Engineer: A lone histidine lies among the strands of our site on the U6 snRNA-associated Sm-like protein LSm1, and the binder is a nanobody, numbered sequentially along its chain.

The target sequence is: MNYMPGTASLIEDIDKKHLVLLRDGRTLIGFLRSIDQFANLVLHQTVERIHVGKKYGDIPRGIFVVRGENVVLLGEIVSENC

The starting nanobody is: QVQLVQSGGGLVQAGGSLRLSCAASVRVEDLVVAGWYRQAPGKQRELVADIFSNGRTYYADSGKGRFTISRDNAKNTVYLQMNRLKPEDTAVYYCHAIDRADLDEQAWGQGTQVTVSS

The two are predicted to dock like this:
């Protein structure tokens, strides 16, 4: 279920930087490199963004695999972060 | 859990070629990702190449056009073919993989030295 409509959209989003909101409240930012048939997402250069009030910090996670069932929101980040 | 055993590597002259091998204890088609990192003295470990379960590949800029990652499902082995080697490619190369059965664990090979002399 979770992968059917998002799978077609995610194929077009391969190699693009994404923000991923997980069911447990964690936010990930990384480059989407692969989506397998079980809707597992492989991210490269991933950071976990931790919000404290109006500020945030990033924890490097490197390569990170996300189960599609745990994704609440997936969105492409178009602006560059410098 | 997943065991990765590397082979290949060694000393080669600039312009030469090497093929690195990484044998997995599970079926390579069950790996969500498998590939290679490298670490030169005094530098951070960096991604070289990945192959994903659907066969799609990704190459870091440092080896793009010179390196080719592939797999042999019958032998449960991932290969990195490195052509037109440069002294800058000198590093310890590490095979890595993530098994679909255990997405929270990244497996690493033991490392193999590649030395490219001018």
């Amino acid at each position: 279920m979770n992968y059917m409509p998002g799978t077609a959209s995610l194929i077009e989003d391969i190699d693009k930087k994404h923000l991923v909101l997980l069911r447990d409240g964690r936010t990930l930012i990384g480059f989407l490199r692969s989506i397998d048939q079980f809707a597992n997402l492989v991210l490269h250069q991933t950071v976990e963004r931790i919000h404290v009030g109006k500020k945030y910090g990033d924890i490097p996670r490197g390569i990170f695999v996300v189960r599609g069932e745990n994704v609440v929101l997936l969105g492409e980040i178009v602006s560059e972060n410098c | 859990q997943v065991q990765l055993v590397q082979s290949g590597g060694g000393l080669v002259q600039a312009g030469g070629s090497l093929r690195l091998s990484c044998a997995a204890s599970v079926r390579v088609e069950d790996l969500v990702v498998a590939g290679w990192y490298r670490q030169a003295p005094g530098k951070q470990r960096e991604l070289v190449a990945d192959i994903f379960s659907n066969g799609r590949t990704y190459y870091a800029d440092s080896g793009k056009g010179r390196f080719t990652i592939s797999r042999d499902n019958a032998k449960n082995t991932v290969y990195l073919q490195m052509n037109r080697l440069k002294p800058e490619d000198t590093a310890v190369y590490y095979c890595h993989a993530i098994d679909r059965a255990d997405l929270d664990e990244q497996a690493w090979g033991q490392g193999t030295q590649v030395t490219v002399s001018s």

How do they meet?

Analyst: Every structure and binding effect discussed here is computed, not measured. The nanobody's CDR2 covers target R33, S34, V42 and that histidine, H44. CDR1 rests on target I63 and V65, while CDR3 reaches target D36, F38, V65 and R67.

Engineer: Each round mutates the current lead, which for now is the starting nanobody. What does F52→Y do in CDR2?

Analyst: It is expected to hurt. Either ring lies against target R33, S34 and V42, but binder Y58 loses its contact with target H44. The added hydroxyl may disturb the neighbouring packing.

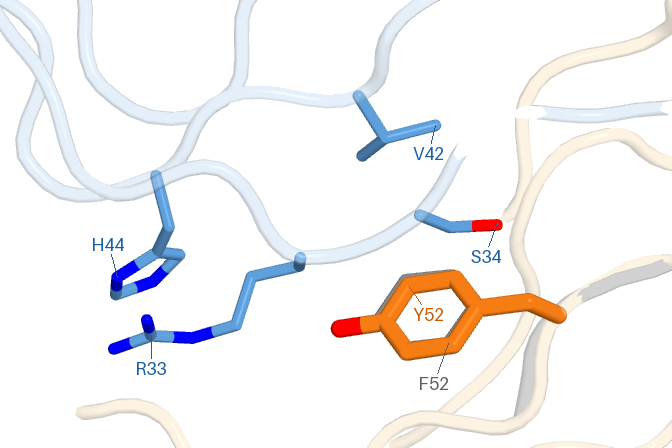
F52→Y is shown with the old side chain in gray, the new one in orange, and target R33, S34, V42 and H44 in blue. These views use one predicted model apiece and draw its polar contacts as dashes; the discussion ignores those that don't recur across predictions.

Engineer: And R100→L, in CDR3?

Analyst: That is also expected to hurt. Leucine keeps arginine's contact with target F38, but has no charge for the salt bridge to target D36, which may account for the cost.

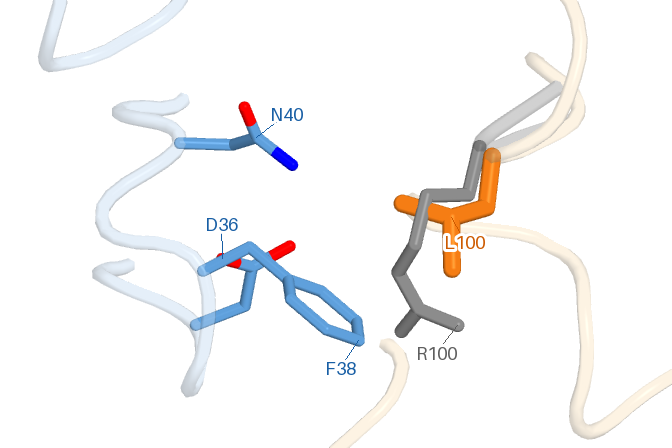
R100→L is shown beside target D36, F38 and N40.

Engineer: What about F52→L?

Analyst: Leucine is expected to hurt badly. Phenylalanine covers target R33, S34 and V42, whereas the mutant has no reliable predicted placement. Perhaps a smaller, branched side chain cannot replace the flat ring.

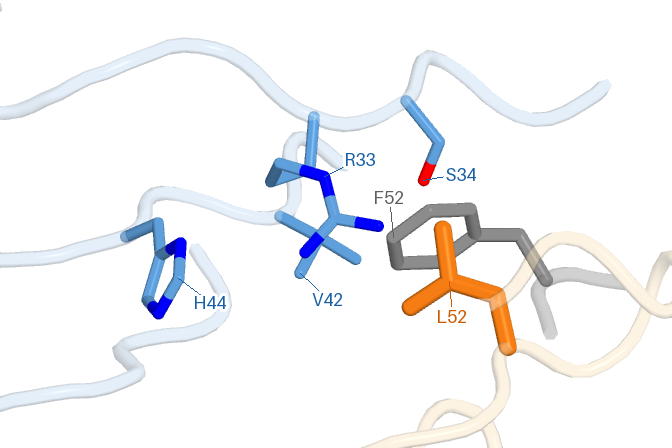
F52→L appears with target R33, S34, V42 and H44.

Engineer: How does F52→M fare?

Analyst: It is expected to hurt, though less severely. Again the binding geometry is too uncertain to compare contacts. Methionine is hydrophobic and flexible, so greasiness alone seems insufficient here.

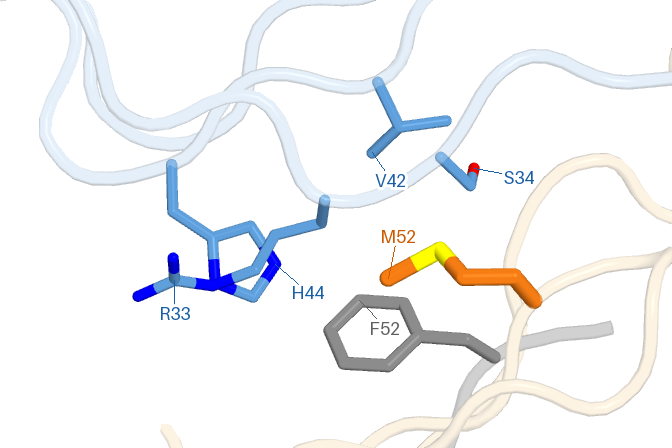
F52→M appears with target R33, S34, V42 and H44.

Engineer: Suppose CDR3 takes R100→T and L103→R together.

Analyst: The pair is expected to hurt. T100 trades arginine's contacts with target D36 and F38 for a backbone hydrogen bond to target R67. L103 sits against target V65 and R67, but R103 only grazes V65. Binder N54 gains a hydrogen bond to the backbone of target I35, apparently too little compensation. Neither mutation can be blamed alone.

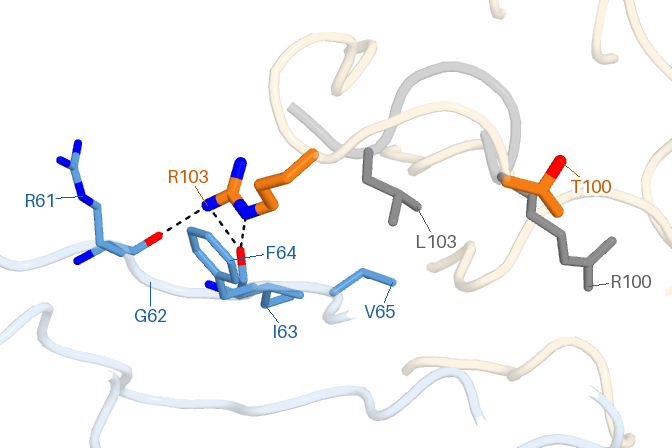
L103→R and R100→T are shown with target R61, G62, I63, F64 and V65, the old binder overlaid on the new pose.

Engineer: What happens with D50→L in CDR2?

Analyst: This one is expected to hurt a great deal. Aspartate touches target H44 and hydrogen-bonds to it, while the leucine variant cannot be placed with confidence. Removing the histidine's polar partner is a plausible cause.

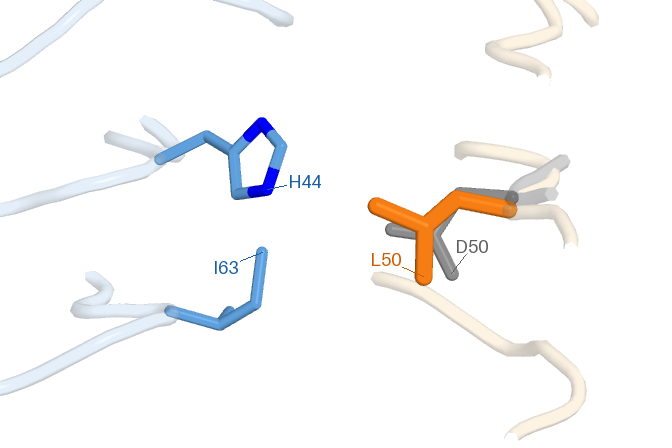
D50→L is drawn near target H44 and I63.

Engineer: And L103→Y on its own?

Analyst: Tyrosine is expected to hurt. It meets target V65 and R67 just as leucine does, so the contacts don't explain the result.

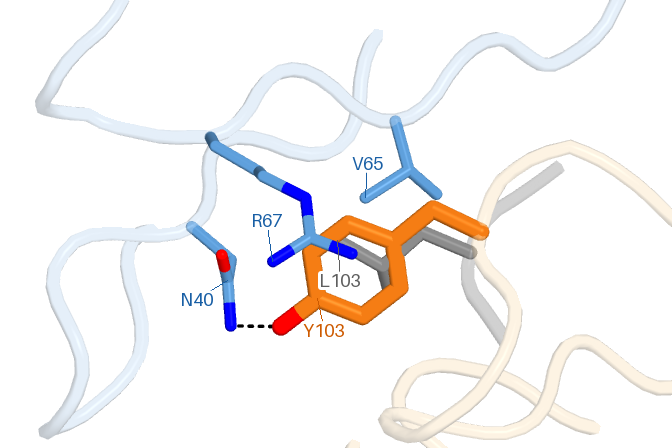
L103→Y is drawn near target N40, V65 and R67.

Engineer: What does Y58→S do in CDR2?

Analyst: It is expected to hurt severely. Tyrosine lies against target R33 and H44 and hydrogen-bonds to R33. With serine, no dependable arrangement emerges, probably because so short a side chain cannot span those residues.

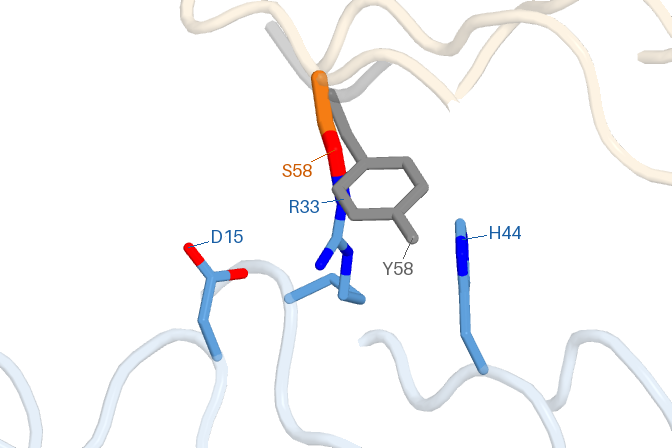
Y58→S is shown with target D15, R33 and H44.

Engineer: This round combines Y58→W with D102→N in CDR3. What comes of it?

Analyst: Together they are expected to help, and both enter the current lead. Tryptophan gives up the hydrogen bond but still covers target R33 and H44. Neither residue at binder position 102 touches the target consistently. Target I63 gains contacts with the nanobody's framework residues Y37 and L47, and loses binder V33. A broader ring may suit the flat faces of arginine and histidine, but the two mutations' effects can't be separated.

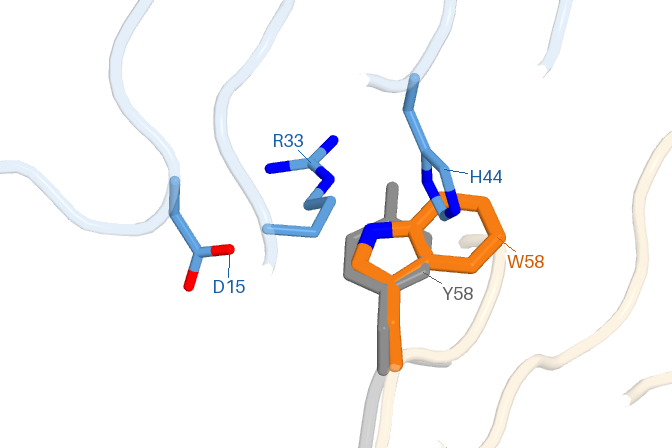
Y58→W is shown with target D15, R33 and H44.

Engineer: On that background, what does F52→L do?

Analyst: It is still expected to hurt badly. Leucine keeps target R33 but loses S34 and V42. Packing also lapses between binder V32, D50 and R100 and target V65, H44 and F38, respectively. Binder D50 gains a salt bridge to target R33, and binder Q106 a hydrogen bond to the backbone of target I63, but these seem a poor exchange.

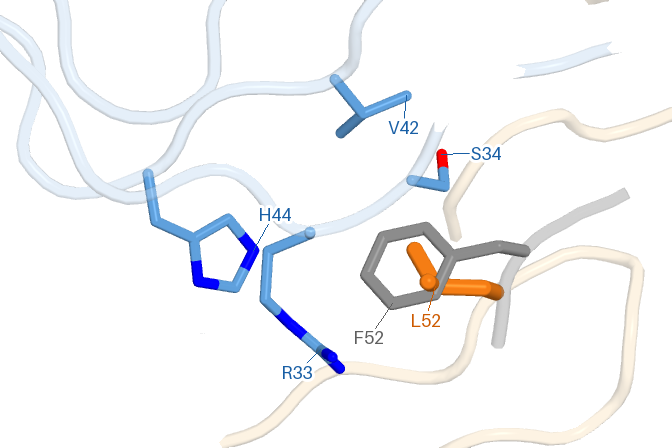
F52→L is seen against target R33, S34, V42 and H44.

Engineer: How about D50→E?

Analyst: The longer acid is expected to hurt. It keeps the hydrogen bond to target H44 and adds a salt bridge to target R33, but no longer nestles against the histidine. Binder L47 loses both target H44 and I63, and binder Y37 loses I63 too, while binder H96, I98 and Q106 pick it up. The extra length may push the framework away, suggesting that reach matters alongside polarity.

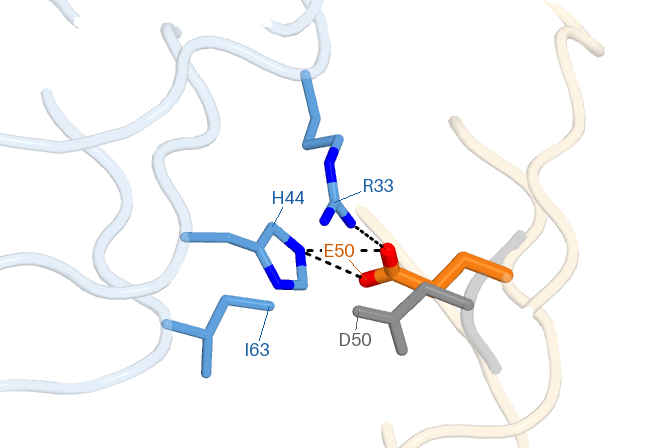
D50→E is seen against target R33, H44 and I63.

Engineer: And L103→F?

Analyst: Little difference is expected, so leucine stays. Phenylalanine adds target N40 and V66 to the existing contacts with V65 and R67, yet the wider footprint brings no clear predicted gain.

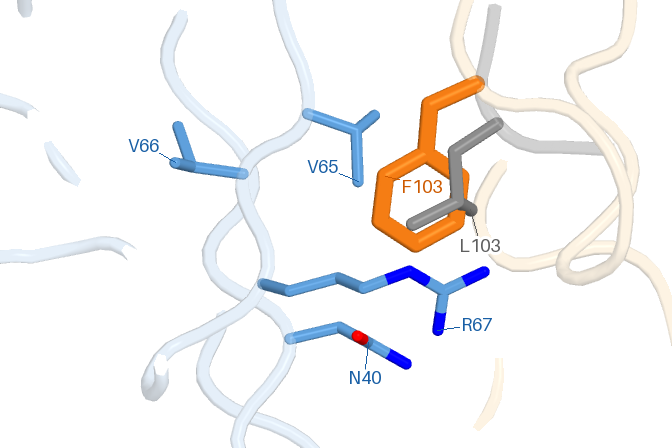
L103→F appears beside target N40, V65, V66 and R67.

Engineer: What does I98→F do in CDR3?

Analyst: It is expected to help, and it joins the current lead. Isoleucine rests on target V65 alone, whereas phenylalanine spans I63 and V65, plausibly burying more of that hydrophobic patch. Binder V33 also gains target V42, while binder R56 loses target I14.

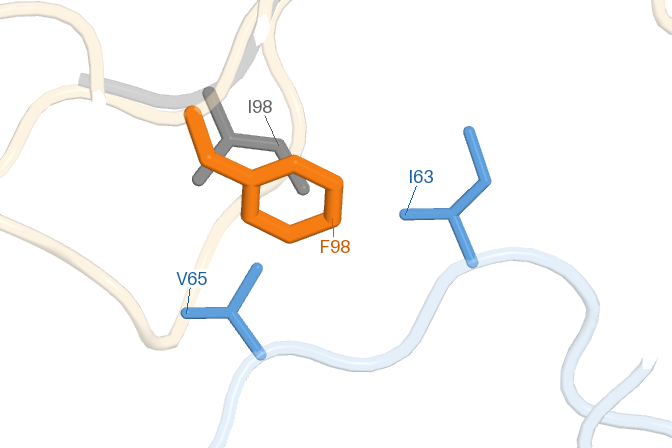
I98→F appears beside target I63 and V65.

Engineer: What about V32→A in CDR1?

Analyst: Alanine is expected to hurt. In the current lead, valine only brushes target D36, N40, V42 and V65. Alanine brushes just V42 and V65, although binder R56 regains target I14. Even light contacts may usefully fill space.

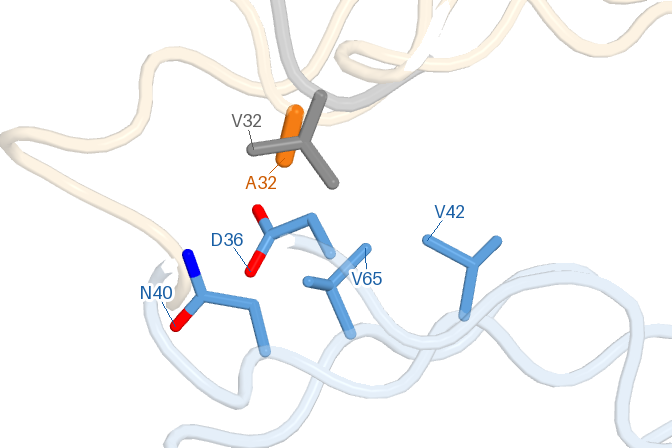
V32→A is drawn with target D36, N40, V42 and V65.

Engineer: And F98→L?

Analyst: That mutation is expected to hurt. Leucine keeps target V65 but loses I63, binder V33 leaves target V42, and binder R56 returns to target I14. This mirrors the isoleucine pattern, supporting the idea that the ring's reach matters.

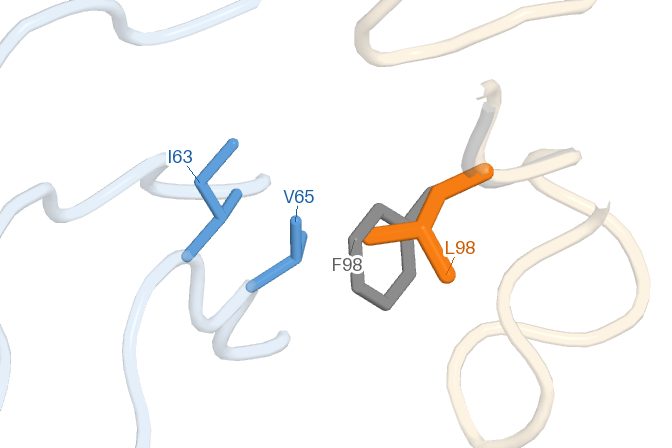
F98→L is drawn with target I63 and V65.

Engineer: With F98 in place, how does F52→L fare?

Analyst: Once more it is expected to hurt greatly. Of phenylalanine's target partners, R33 remains while S34 and V42 are lost. Binder V33 touches target I63, binder Y37 hydrogen-bonds to that residue's backbone, and binder D50 forms a salt bridge with target R33. None of this appears to replace the ring.

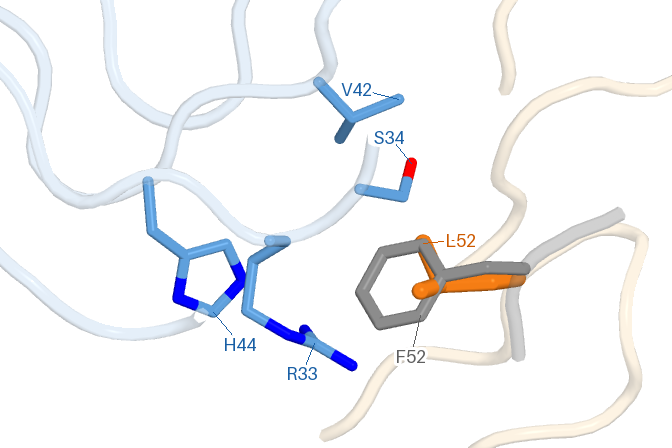
F52→L is shown among target R33, S34, V42 and H44.

Engineer: What follows from W58→H?

Analyst: Histidine is expected to hurt. It still meets target R33 and H44, but binder L47 loses target I63, and binder R56 loses its hydrogen bond to the backbone of target R33. A smaller ring may support the surrounding interface less well.

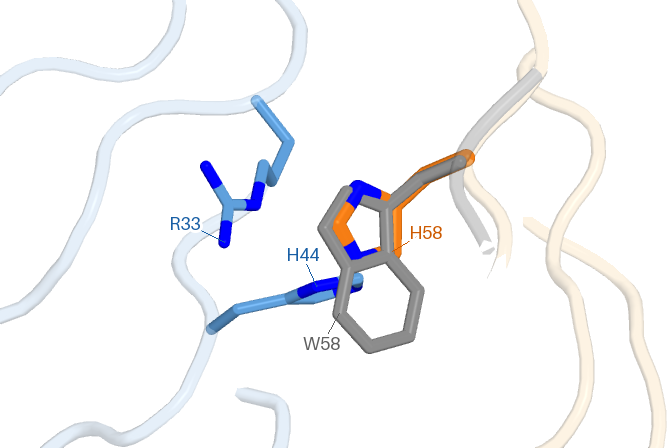
W58→H is shown beside target R33 and H44.

Engineer: And L103→I?

Analyst: Isoleucine is expected to help, and it is kept. Leucine here contacts target N40, V65 and R67, while isoleucine contacts V65, V66 and R67, and binder V32 settles against target N40. Branching nearer the backbone may fit this strand better. Binder R100 loses its salt bridge to target D36, so that bridge appears dispensable in this setting.

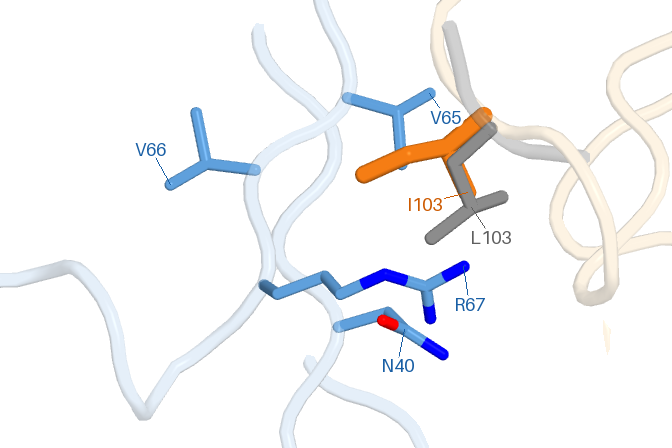
L103→I is shown beside target N40, V65, V66 and R67.

Engineer: Which design comes out best overall?

Analyst: The one carrying Y58→W, I98→F, D102→N and L103→I. Together these mutations are expected to help greatly relative to the start, though confidence in the modelled interface is moderate.

Its sequence is: QVQLVQSGGGLVQAGGSLRLSCAASVRVEDLVVAGWYRQAPGKQRELVADIFSNGRTWYADSGKGRFTISRDNAKNTVYLQMNRLKPEDTAVYYCHAFDRANIDEQAWGQGTQVTVSS

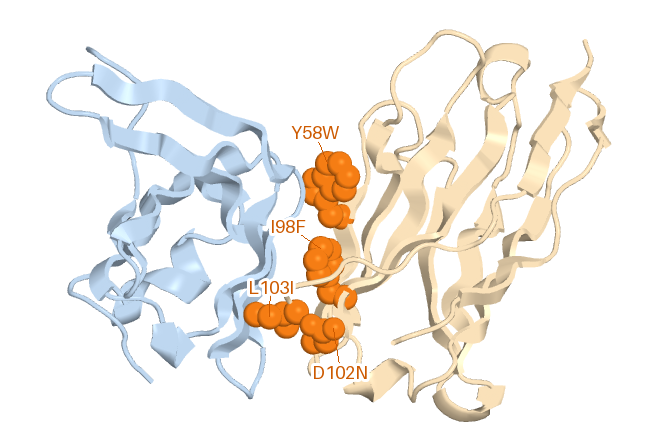
The whole final complex is shown with the target in pale blue, the binder in pale orange, and side chains that differ from the start as orange spheres.

Engineer: So what does this target want from a binder?

Analyst: The predictions favor aromatic rings laid across its strands. That means phenylalanine at binder position 52 over target R33, S34 and V42, and another at binder 98 over target I63 and V65. Binder 58 suits a large ring over target R33 and H44, although tryptophan's advantage is seen only alongside D102→N.

Around those rings, they favor the short acid D50 facing target H44, I103 along target V65 to R67, V32 near target N40, and R100 against target F38. They argue against leucine, methionine or even tyrosine at binder 52, a hydrophobic or longer residue at 50, smaller side chains at 32, 58 and 98, leucine at 100, and tyrosine at 103. In these models, a new salt bridge or hydrogen bond does not make up for lost packing.